# Substitutions in a minibinder against parvalbumin alpha

The target is parvalbumin alpha.

Target sequence: MSINKILSAADITKALGEFKGADSFDHKKFFHMIGLKKKNAKDVEAVFYILDKDKSGFIEEDELKSVLKCFAPEGRDLSEKETKDLLTAGDEDGDGKIGVSEFIQLVANS

Starting binder sequence: SNQEKREQVEIIRREMEMAVISARKQIREAERKLGAGSPEGRAEVRRILMKLIKRQIRNAMKIRQILQ

Folding the sequences together gives this model.
């Protein structure tokens, strides 16, 4: 499934431009700008599975570092700090990965 | 709505099923790398299982809260 069937490509491009600066990424603002906060749980789940490249059911730290590339090819890698901050925000169980229910809650709390 | 609650419960149940599958894969890999039955392999398997149990308990509590 293409991400652009759920989220506007124009919104994604604008959001990626906002966070080009080093250590500037703010997941709450990013999710707002791309319209993900307005989507129901089913659409958020669909986005999760697009981010879950290996279909393991979880987004691990290495996948999280490159998460912006899943939204558009010009997406940069997150810094180590940005990656750790995002993982901490989403990984309720402390097992080093974000499950689908954790991702849905992360979006809802943003 | 009751439909939204059922959908949320289904999502959590699928995560719980995937967590078991993921843990089984991790255990097989740990046993392959460290040796089934070795002290190091058994320790790693225990660590994997404890993380799985913690996630399953939290997810079961989420389901119970949704359905109350």
């Amino acid at each position: 499934m293409s991400i652009n069937k759920i989220l506007s490509a124009a919104d994604i491009t604008k959001a990626l431009g906002e966070f080009k600066g080093a250590d500037s990424f703010d997941h709450k603002k990013f999710f707002h700008m791309i319209g993900l906060k307005k989507k129901n749980a089913k659409d958020v789940e669909a986005v999760f599975y697009i981010l879950d490249k290996d279909k393991s059911g979880f987004i691990e730290e290495d996948e999280l570092k490159s998460v912006l590339k899943c939204f558009a090819p010009e997406g940069r890698d997150l810094s180590e700090k940005e990656t750790k901050d995002l993982l901490t925000a989403g990984d309720e169980d402390g097992d080093g990965k974000i499950g689908v229910s954790e991702f849905i809650q992360l979006v809802a709390n943003s | 709505s009751n439909q939204e609650k059922r959908e949320q419960v289904e999502i959590i149940r699928r995560e719980m099923e995937m967590a078991v599958i993921s843990a089984r894969k991790q255990i097989r890999e740990a046993e392959r790398k460290l040796g089934a039955g070795s002290p190091e392999g058994r320790a790693e398997v225990r660590r994997i299982l404890m993380k799985l149990i913690k996630r399953q308990i939290r997810n079961a509590m989420k389901i119970r809260q949704i359905l109350q």

All structures and effects reported here are computed predictions rather than measurements.

## 1. Position 51

The first design changes lysine 51 to phenylalanine in binder helix 2. The starting binder cannot be placed reliably on the target, so the lysine's contacts are unknown. Predicted binding improves over the start, and this design becomes the running best. Phe51 rests against target loop residues Gly94 and Asp95. Glycine leaves the backbone exposed, which probably suits a flat ring.

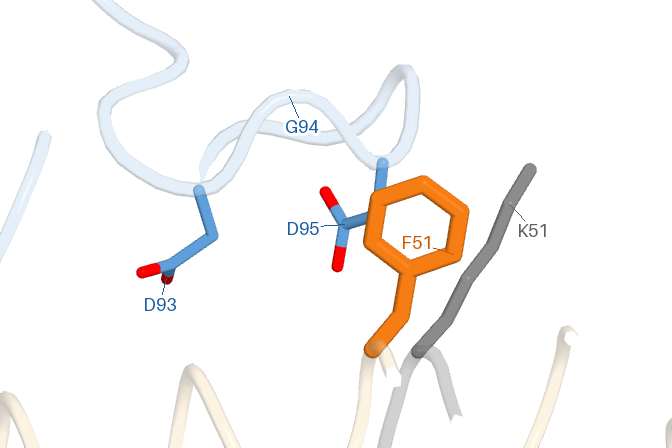
Lysine 51 to phenylalanine, with the old side chain in gray, the new one in orange, and target Asp93, Gly94 and Asp95 in blue. Dashes in these pictures mark polar contacts in a single prediction; the text counts only contacts that most of the models share.

## 2. Position 55

This design changes arginine 55 to lysine in helix 2. The arginine lies against target Phe58 and Asp93 and forms salt bridges with Asp93, Asp95 and Glu102. With lysine installed, the binder is predicted to be far inferior, and Arg55 stays. No dependable pose emerges. Charge alone seems insufficient, perhaps because a single amine cannot span the acidic cluster as arginine's broad guanidinium group does.

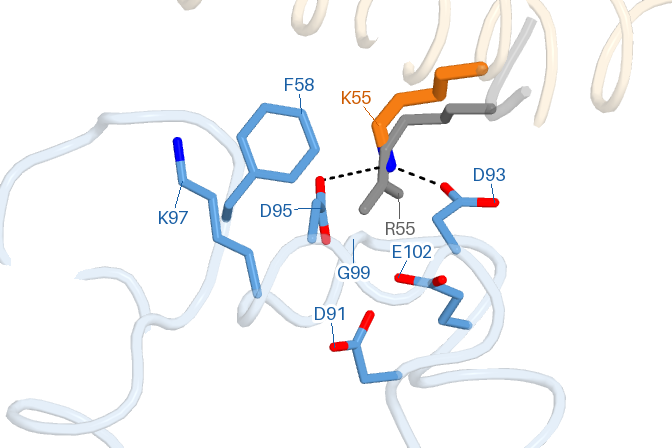
Arginine 55 to lysine, with target Phe58, Asp93, Asp95 and Glu102.

## 3. Position 55

Changing arginine 55 to methionine places an uncharged chain at the position that meets target Phe58 and the acidic cluster. In terms of predicted binding, this is a large step backward from the running best, and it is dropped. The binder's placement becomes uncertain. Methionine offers a long nonpolar surface, but that apparently cannot replace the salt bridges.

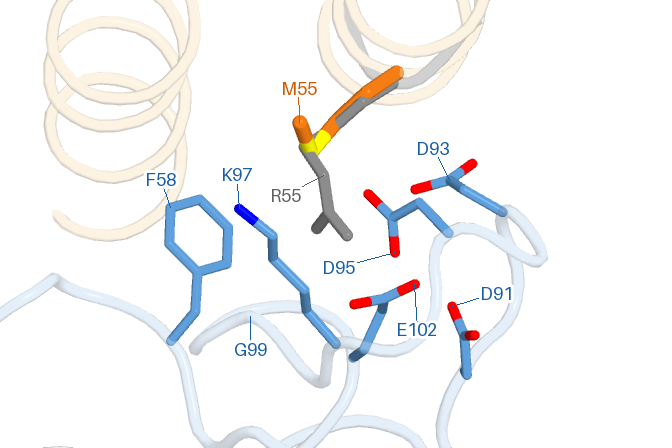
Arginine 55 to methionine, laid onto the earlier design's pose, with target Phe58, Asp93, Asp95 and Glu102.

## 4. Position 15

This design changes glutamate 15 to threonine in helix 1. The glutamate fits against target Phe58, Gly99 and Val100, close to the like-charged Glu102. It hydrogen bonds to the backbone of target Val100 and Ser101 and to the Ser101 side chain. With threonine, the binder is expected to grip the target far worse, so Glu15 remains. The model finds no reliable arrangement, and threonine is probably too short to reproduce those hydrogen bonds.

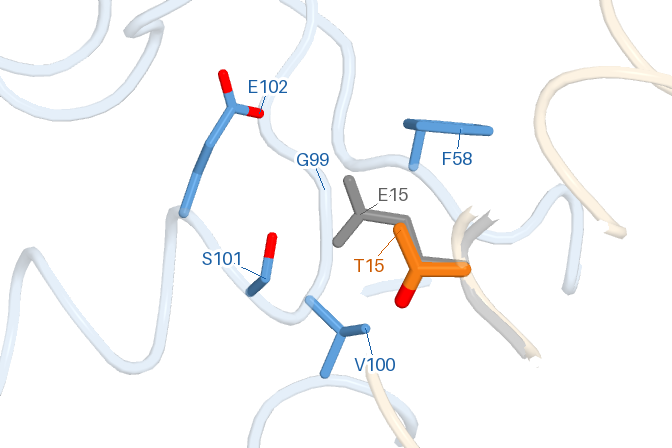
Glutamate 15 to threonine, laid onto the earlier design's pose, with target Phe58, Gly99, Val100 and Ser101.

## 5. Positions 22 and 55

Two substitutions come together: serine 22 to glutamate in helix 1 and arginine 55 to lysine in helix 2. The serine touches target Phe58 and hydrogen bonds to Lys97, while the arginine bridges the acidic cluster. Predicted binding deteriorates sharply versus the running best, and neither is kept. The complex has no trustworthy pose. Lys55 causes a large loss by itself, so the effect of Glu22 cannot be judged.

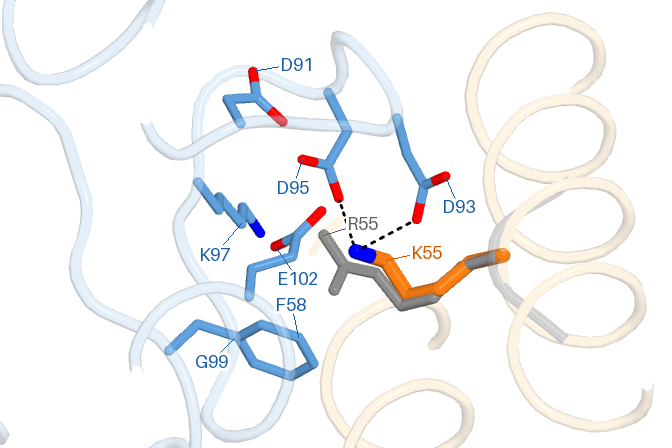
Arginine 55 to lysine, with target Phe58, Asp93, Asp95, Lys97 and Glu102.

## 6. Position 54

This design changes lysine 54 to serine in helix 2. The lysine lies along target Asp93 and hydrogen bonds to its backbone. With serine installed, the binder is predicted to be inferior, and Lys54 is retained. The binding pose is uncertain, but serine probably lacks the reach to hold this loop.

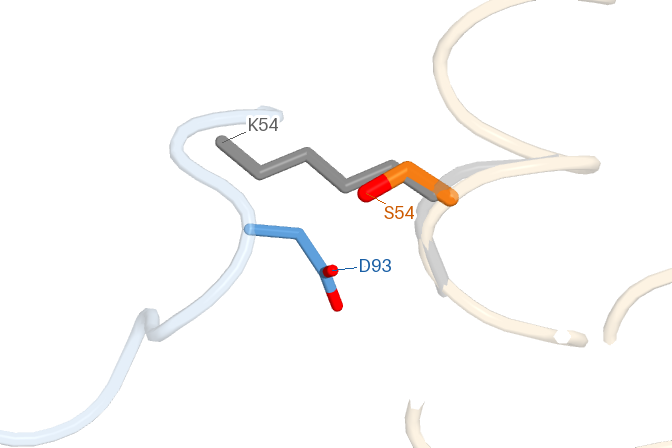
Lysine 54 to serine, with target Asp93.

## 7. Position 62

Changing lysine 62 to arginine alters a helix 2 residue that forms a salt bridge with target Glu92. In terms of predicted binding, this is neither a gain nor a loss, and the running best stands. Arg62 makes the same salt bridge, suggesting that either positive group serves here.

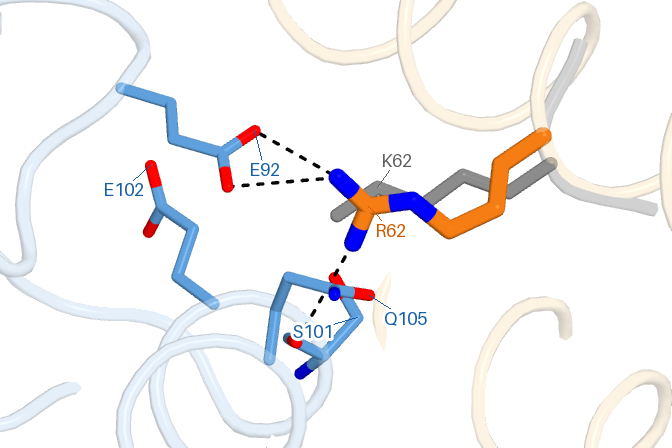
Lysine 62 to arginine, with target Glu92, Ser101, Glu102 and Gln105.

## 8. Position 14

This design changes arginine 14 to tyrosine in helix 1, where the arginine pairs with target Glu45. With tyrosine, the binder is expected to grip the target about as well, and the substitution is not adopted. Tyr14 makes no persistent contact with the target, so the lost salt bridge probably contributes little.

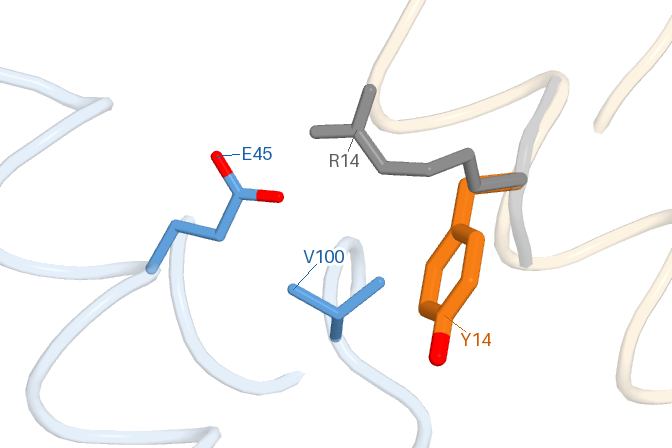
Arginine 14 to tyrosine, with target Glu45 and Val100.

## 9. Position 51

Changing phenylalanine 51 to aspartate removes the helix 2 ring that covers target Gly94 and Asp95. Modelled binding deteriorates versus the running best, so Phe51 stays. Asp51 still touches target Asp95 but no longer meets Gly94. The smaller contact surface is a likely cause, and a negative charge beside an acidic loop may add to the cost.

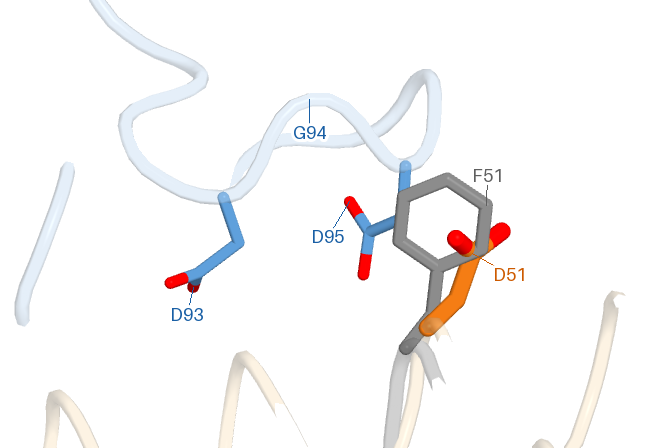
Phenylalanine 51 to aspartate, with target Asp93, Gly94 and Asp95.

## 10. Position 11

This design changes isoleucine 11 to tyrosine in helix 1. The isoleucine sits among Ala41, Glu45, Val100 and Ile104 on the target's helices. With tyrosine installed, the binder is predicted to be roughly equivalent, and Ile11 remains.

Tyr11 trades contact with target Val100 for Ser101 and hydrogen bonds to Glu45. Among other shifts, binder Arg14 gains a hydrogen bond to target Tyr49, while binder Asn59 loses its bond to target Ser101. The gains and losses may cancel.

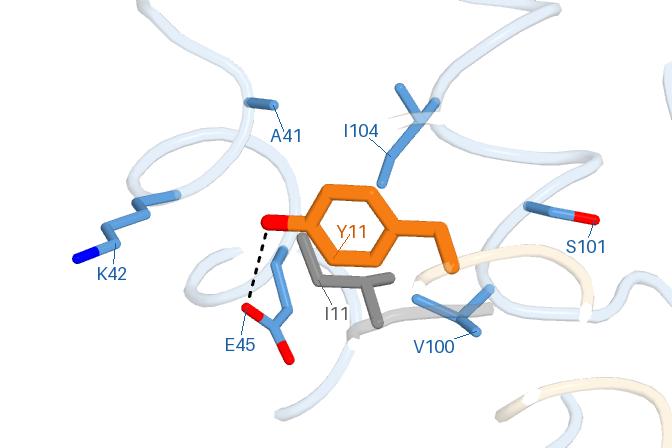
Isoleucine 11 to tyrosine, with target Ala41, Glu45, Val100, Ser101 and Ile104.

## 11. Positions 7 and 26

Helix 1 receives two substitutions, glutamate 7 to aspartate and glutamine 26 to aspartate. The glutamate rests on target Lys42, and the glutamine only grazes target Lys97. In terms of predicted binding, the pair is an improvement over the running best, and both are carried forward. Asp7 keeps the Lys42 contact, and Asp26 forms a salt bridge with Lys97. That bridge is a plausible explanation, but neither substitution is tested alone.

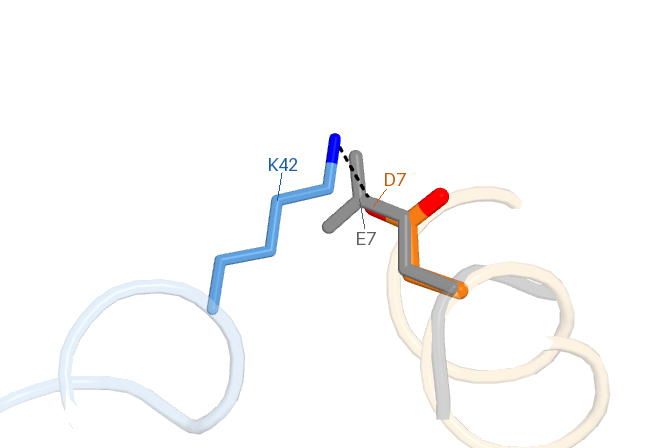
Glutamate 7 to aspartate, with target Lys42.

## 12. Position 22

This design changes serine 22 to arginine in helix 1, where the serine contacts target Phe58 and hydrogen bonds to Lys97. With arginine, the binder is expected to grip the target better and becomes the running best. Arg22 keeps the Phe58 contact and reaches target Glu60 to form a salt bridge. This appears to outweigh the accompanying loss of the bridge between binder Asp26 and target Lys97.

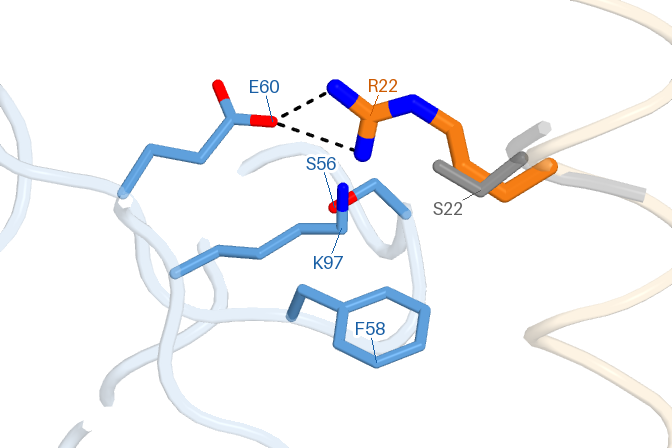
Serine 22 to arginine, with target Ser56, Phe58, Glu60 and Lys97.

## 13. Positions 59 and 62

This design changes asparagine 59 to leucine and lysine 62 to tyrosine in helix 2. The asparagine hydrogen bonds to target Ser101, while the lysine bonds to that residue's backbone and pairs with target Glu92. Predicted binding holds steady versus the running best, and neither is adopted. Leu59 only brushes Ser101, whereas Tyr62 leans on it and hydrogen bonds to Glu92. The substitutions may each be neutral or may offset one another.

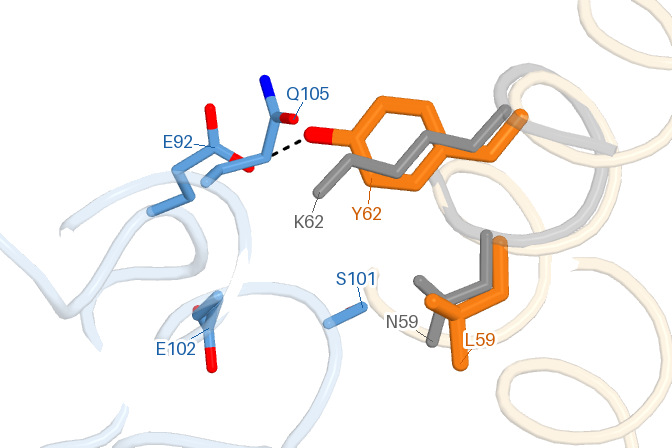
Asparagine 59 to leucine and lysine 62 to tyrosine, with target Glu92, Ser101, Glu102 and Gln105.

## 14. Position 8

Changing glutamine 8 to leucine replaces a helix 1 residue that makes only marginal contact with target Ala41. With leucine installed, the binder is predicted to be superior and becomes the running best. Leu8 settles against target Ile104, probably extending the nonpolar patch that binder Ile11 already forms there.

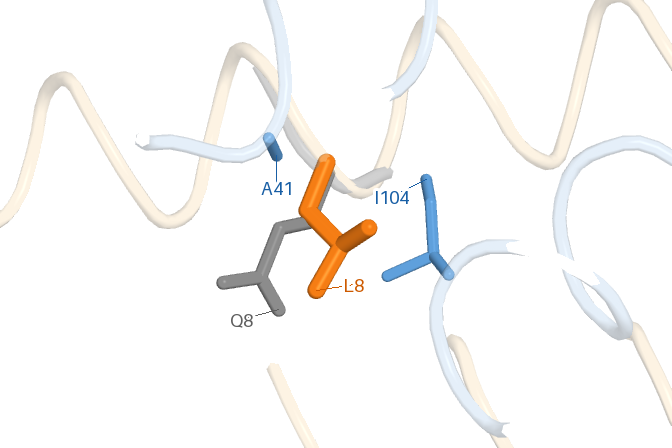
Glutamine 8 to leucine, with target Ala41 and Ile104.

## 15. Position 51

Changing phenylalanine 51 to lysine restores the starting residue in helix 2, in place of the ring on target Gly94 and Asp95. In terms of predicted binding, this is a step backward from the running best, and Phe51 is kept. Lys51 touches only Asp95, and binder Arg22 loses contact with target Phe58. Both lysine and aspartate fall short here, which suggests that covering Gly94 matters more than charge.

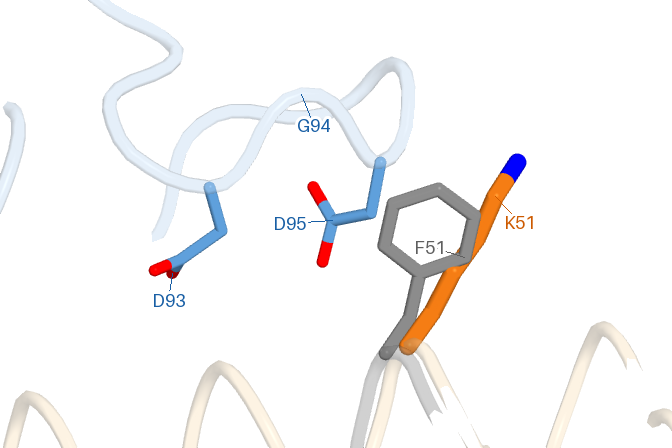
Phenylalanine 51 to lysine, with target Asp93, Gly94 and Asp95.

## 16. Position 59

This design changes asparagine 59 to phenylalanine in helix 2, where the asparagine hydrogen bonds to target Ser101. With phenylalanine, the binder is expected to grip the target far worse, so Asn59 stays.

Phe59 scarcely meets Ser101. Binder Glu15 shifts its packing from target Phe58 to Ser101, and binder Arg58 loses its salt bridge with target Glu102. Leucine also gives up the hydrogen bond yet is tolerated alongside Tyr62, so the likelier cause is a bulky ring disturbing its neighbors.

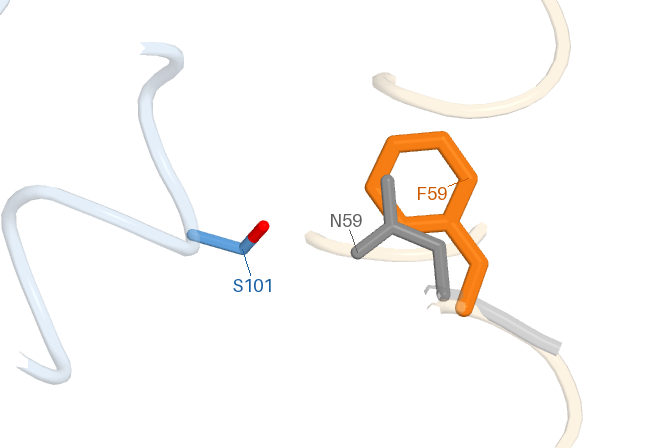
Asparagine 59 to phenylalanine, with target Ser101.

## 17. Position 58

This design changes arginine 58 to lysine in helix 2. The arginine lies against target Glu92, Asp93 and Glu102, forms salt bridges with the latter two, and hydrogen bonds to Ser101. Computed binding holds steady versus the running best, and Arg58 remains. Lys58 loses the hydrogen bond but keeps both bridges and adds one to Glu92. Positive charge seems to matter more here than the shape of the group carrying it.

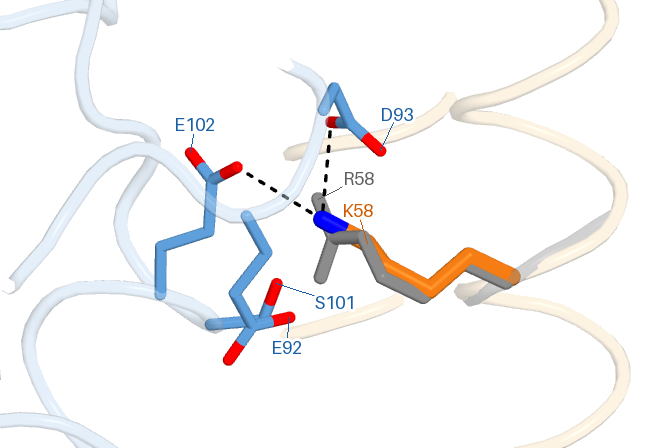
Arginine 58 to lysine, with target Glu92, Asp93, Ser101 and Glu102.

## 18. Position 15

Changing glutamate 15 to tyrosine replaces the helix 1 residue that contacts target Phe58 and Gly99 and hydrogen bonds to Val100 and Ser101. With tyrosine installed, the binder is predicted to be inferior, and Glu15 is retained.

Tyr15 lies against target Glu45, Phe48, Gly57 and Val100 but makes none of the glutamate's hydrogen bonds. Among other changes, binder Asp7 gains a salt bridge with target Lys42, and binder Ile11 leaves target Ile104. The new contacts apparently cannot make up for the lost bonds.

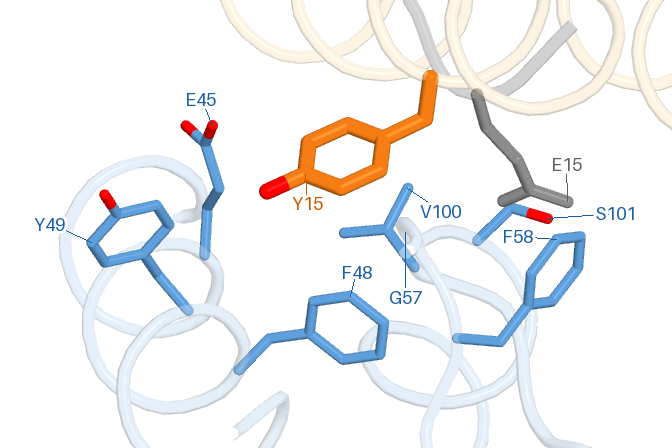
Glutamate 15 to tyrosine, with target Glu45, Phe48, Gly57, Phe58, Val100 and Ser101.

## The overall best design

Design 14 is the overall best, with a confidently modelled interface and far better predicted binding than the start. It carries five substitutions, which introduce Asp7, Leu8, Arg22, Asp26 and Phe51.

Final binder sequence: SNQEKRDLVEIIRREMEMAVIRARKDIREAERKLGAGSPEGRAEVRRILMFLIKRQIRNAMKIRQILQ

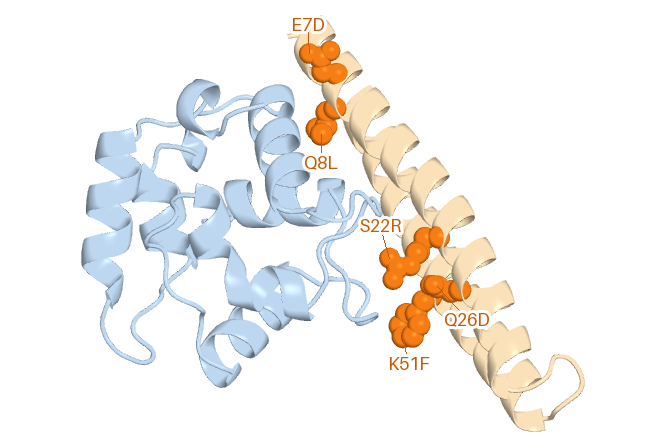
The whole final complex, with the target in pale blue, the binder in pale orange, and side chains that differ from the start as orange spheres.

## What this target wants from a binder

On binder helix 2, the predictions favor long, positive side chains facing target Glu92, Asp93, Asp95 and Glu102. Position 55 needs arginine among the residues tried, position 54 prefers lysine to serine, and positions 58 and 62 accept either lysine or arginine. Position 51 does best with phenylalanine over target Gly94.

On helix 1, they favor glutamate at 15 for hydrogen bonds to target Val100 and Ser101, leucine at 8 against target Ile104, and arginine at 22 reaching target Glu60. Aspartates at 7 and 26 are supported only as a pair, and positions 11 and 14 tolerate tyrosine without benefit.

The predictions argue against lysine or methionine at binder position 55, threonine or tyrosine at 15, serine at 54, lysine or aspartate at 51, and phenylalanine at 59.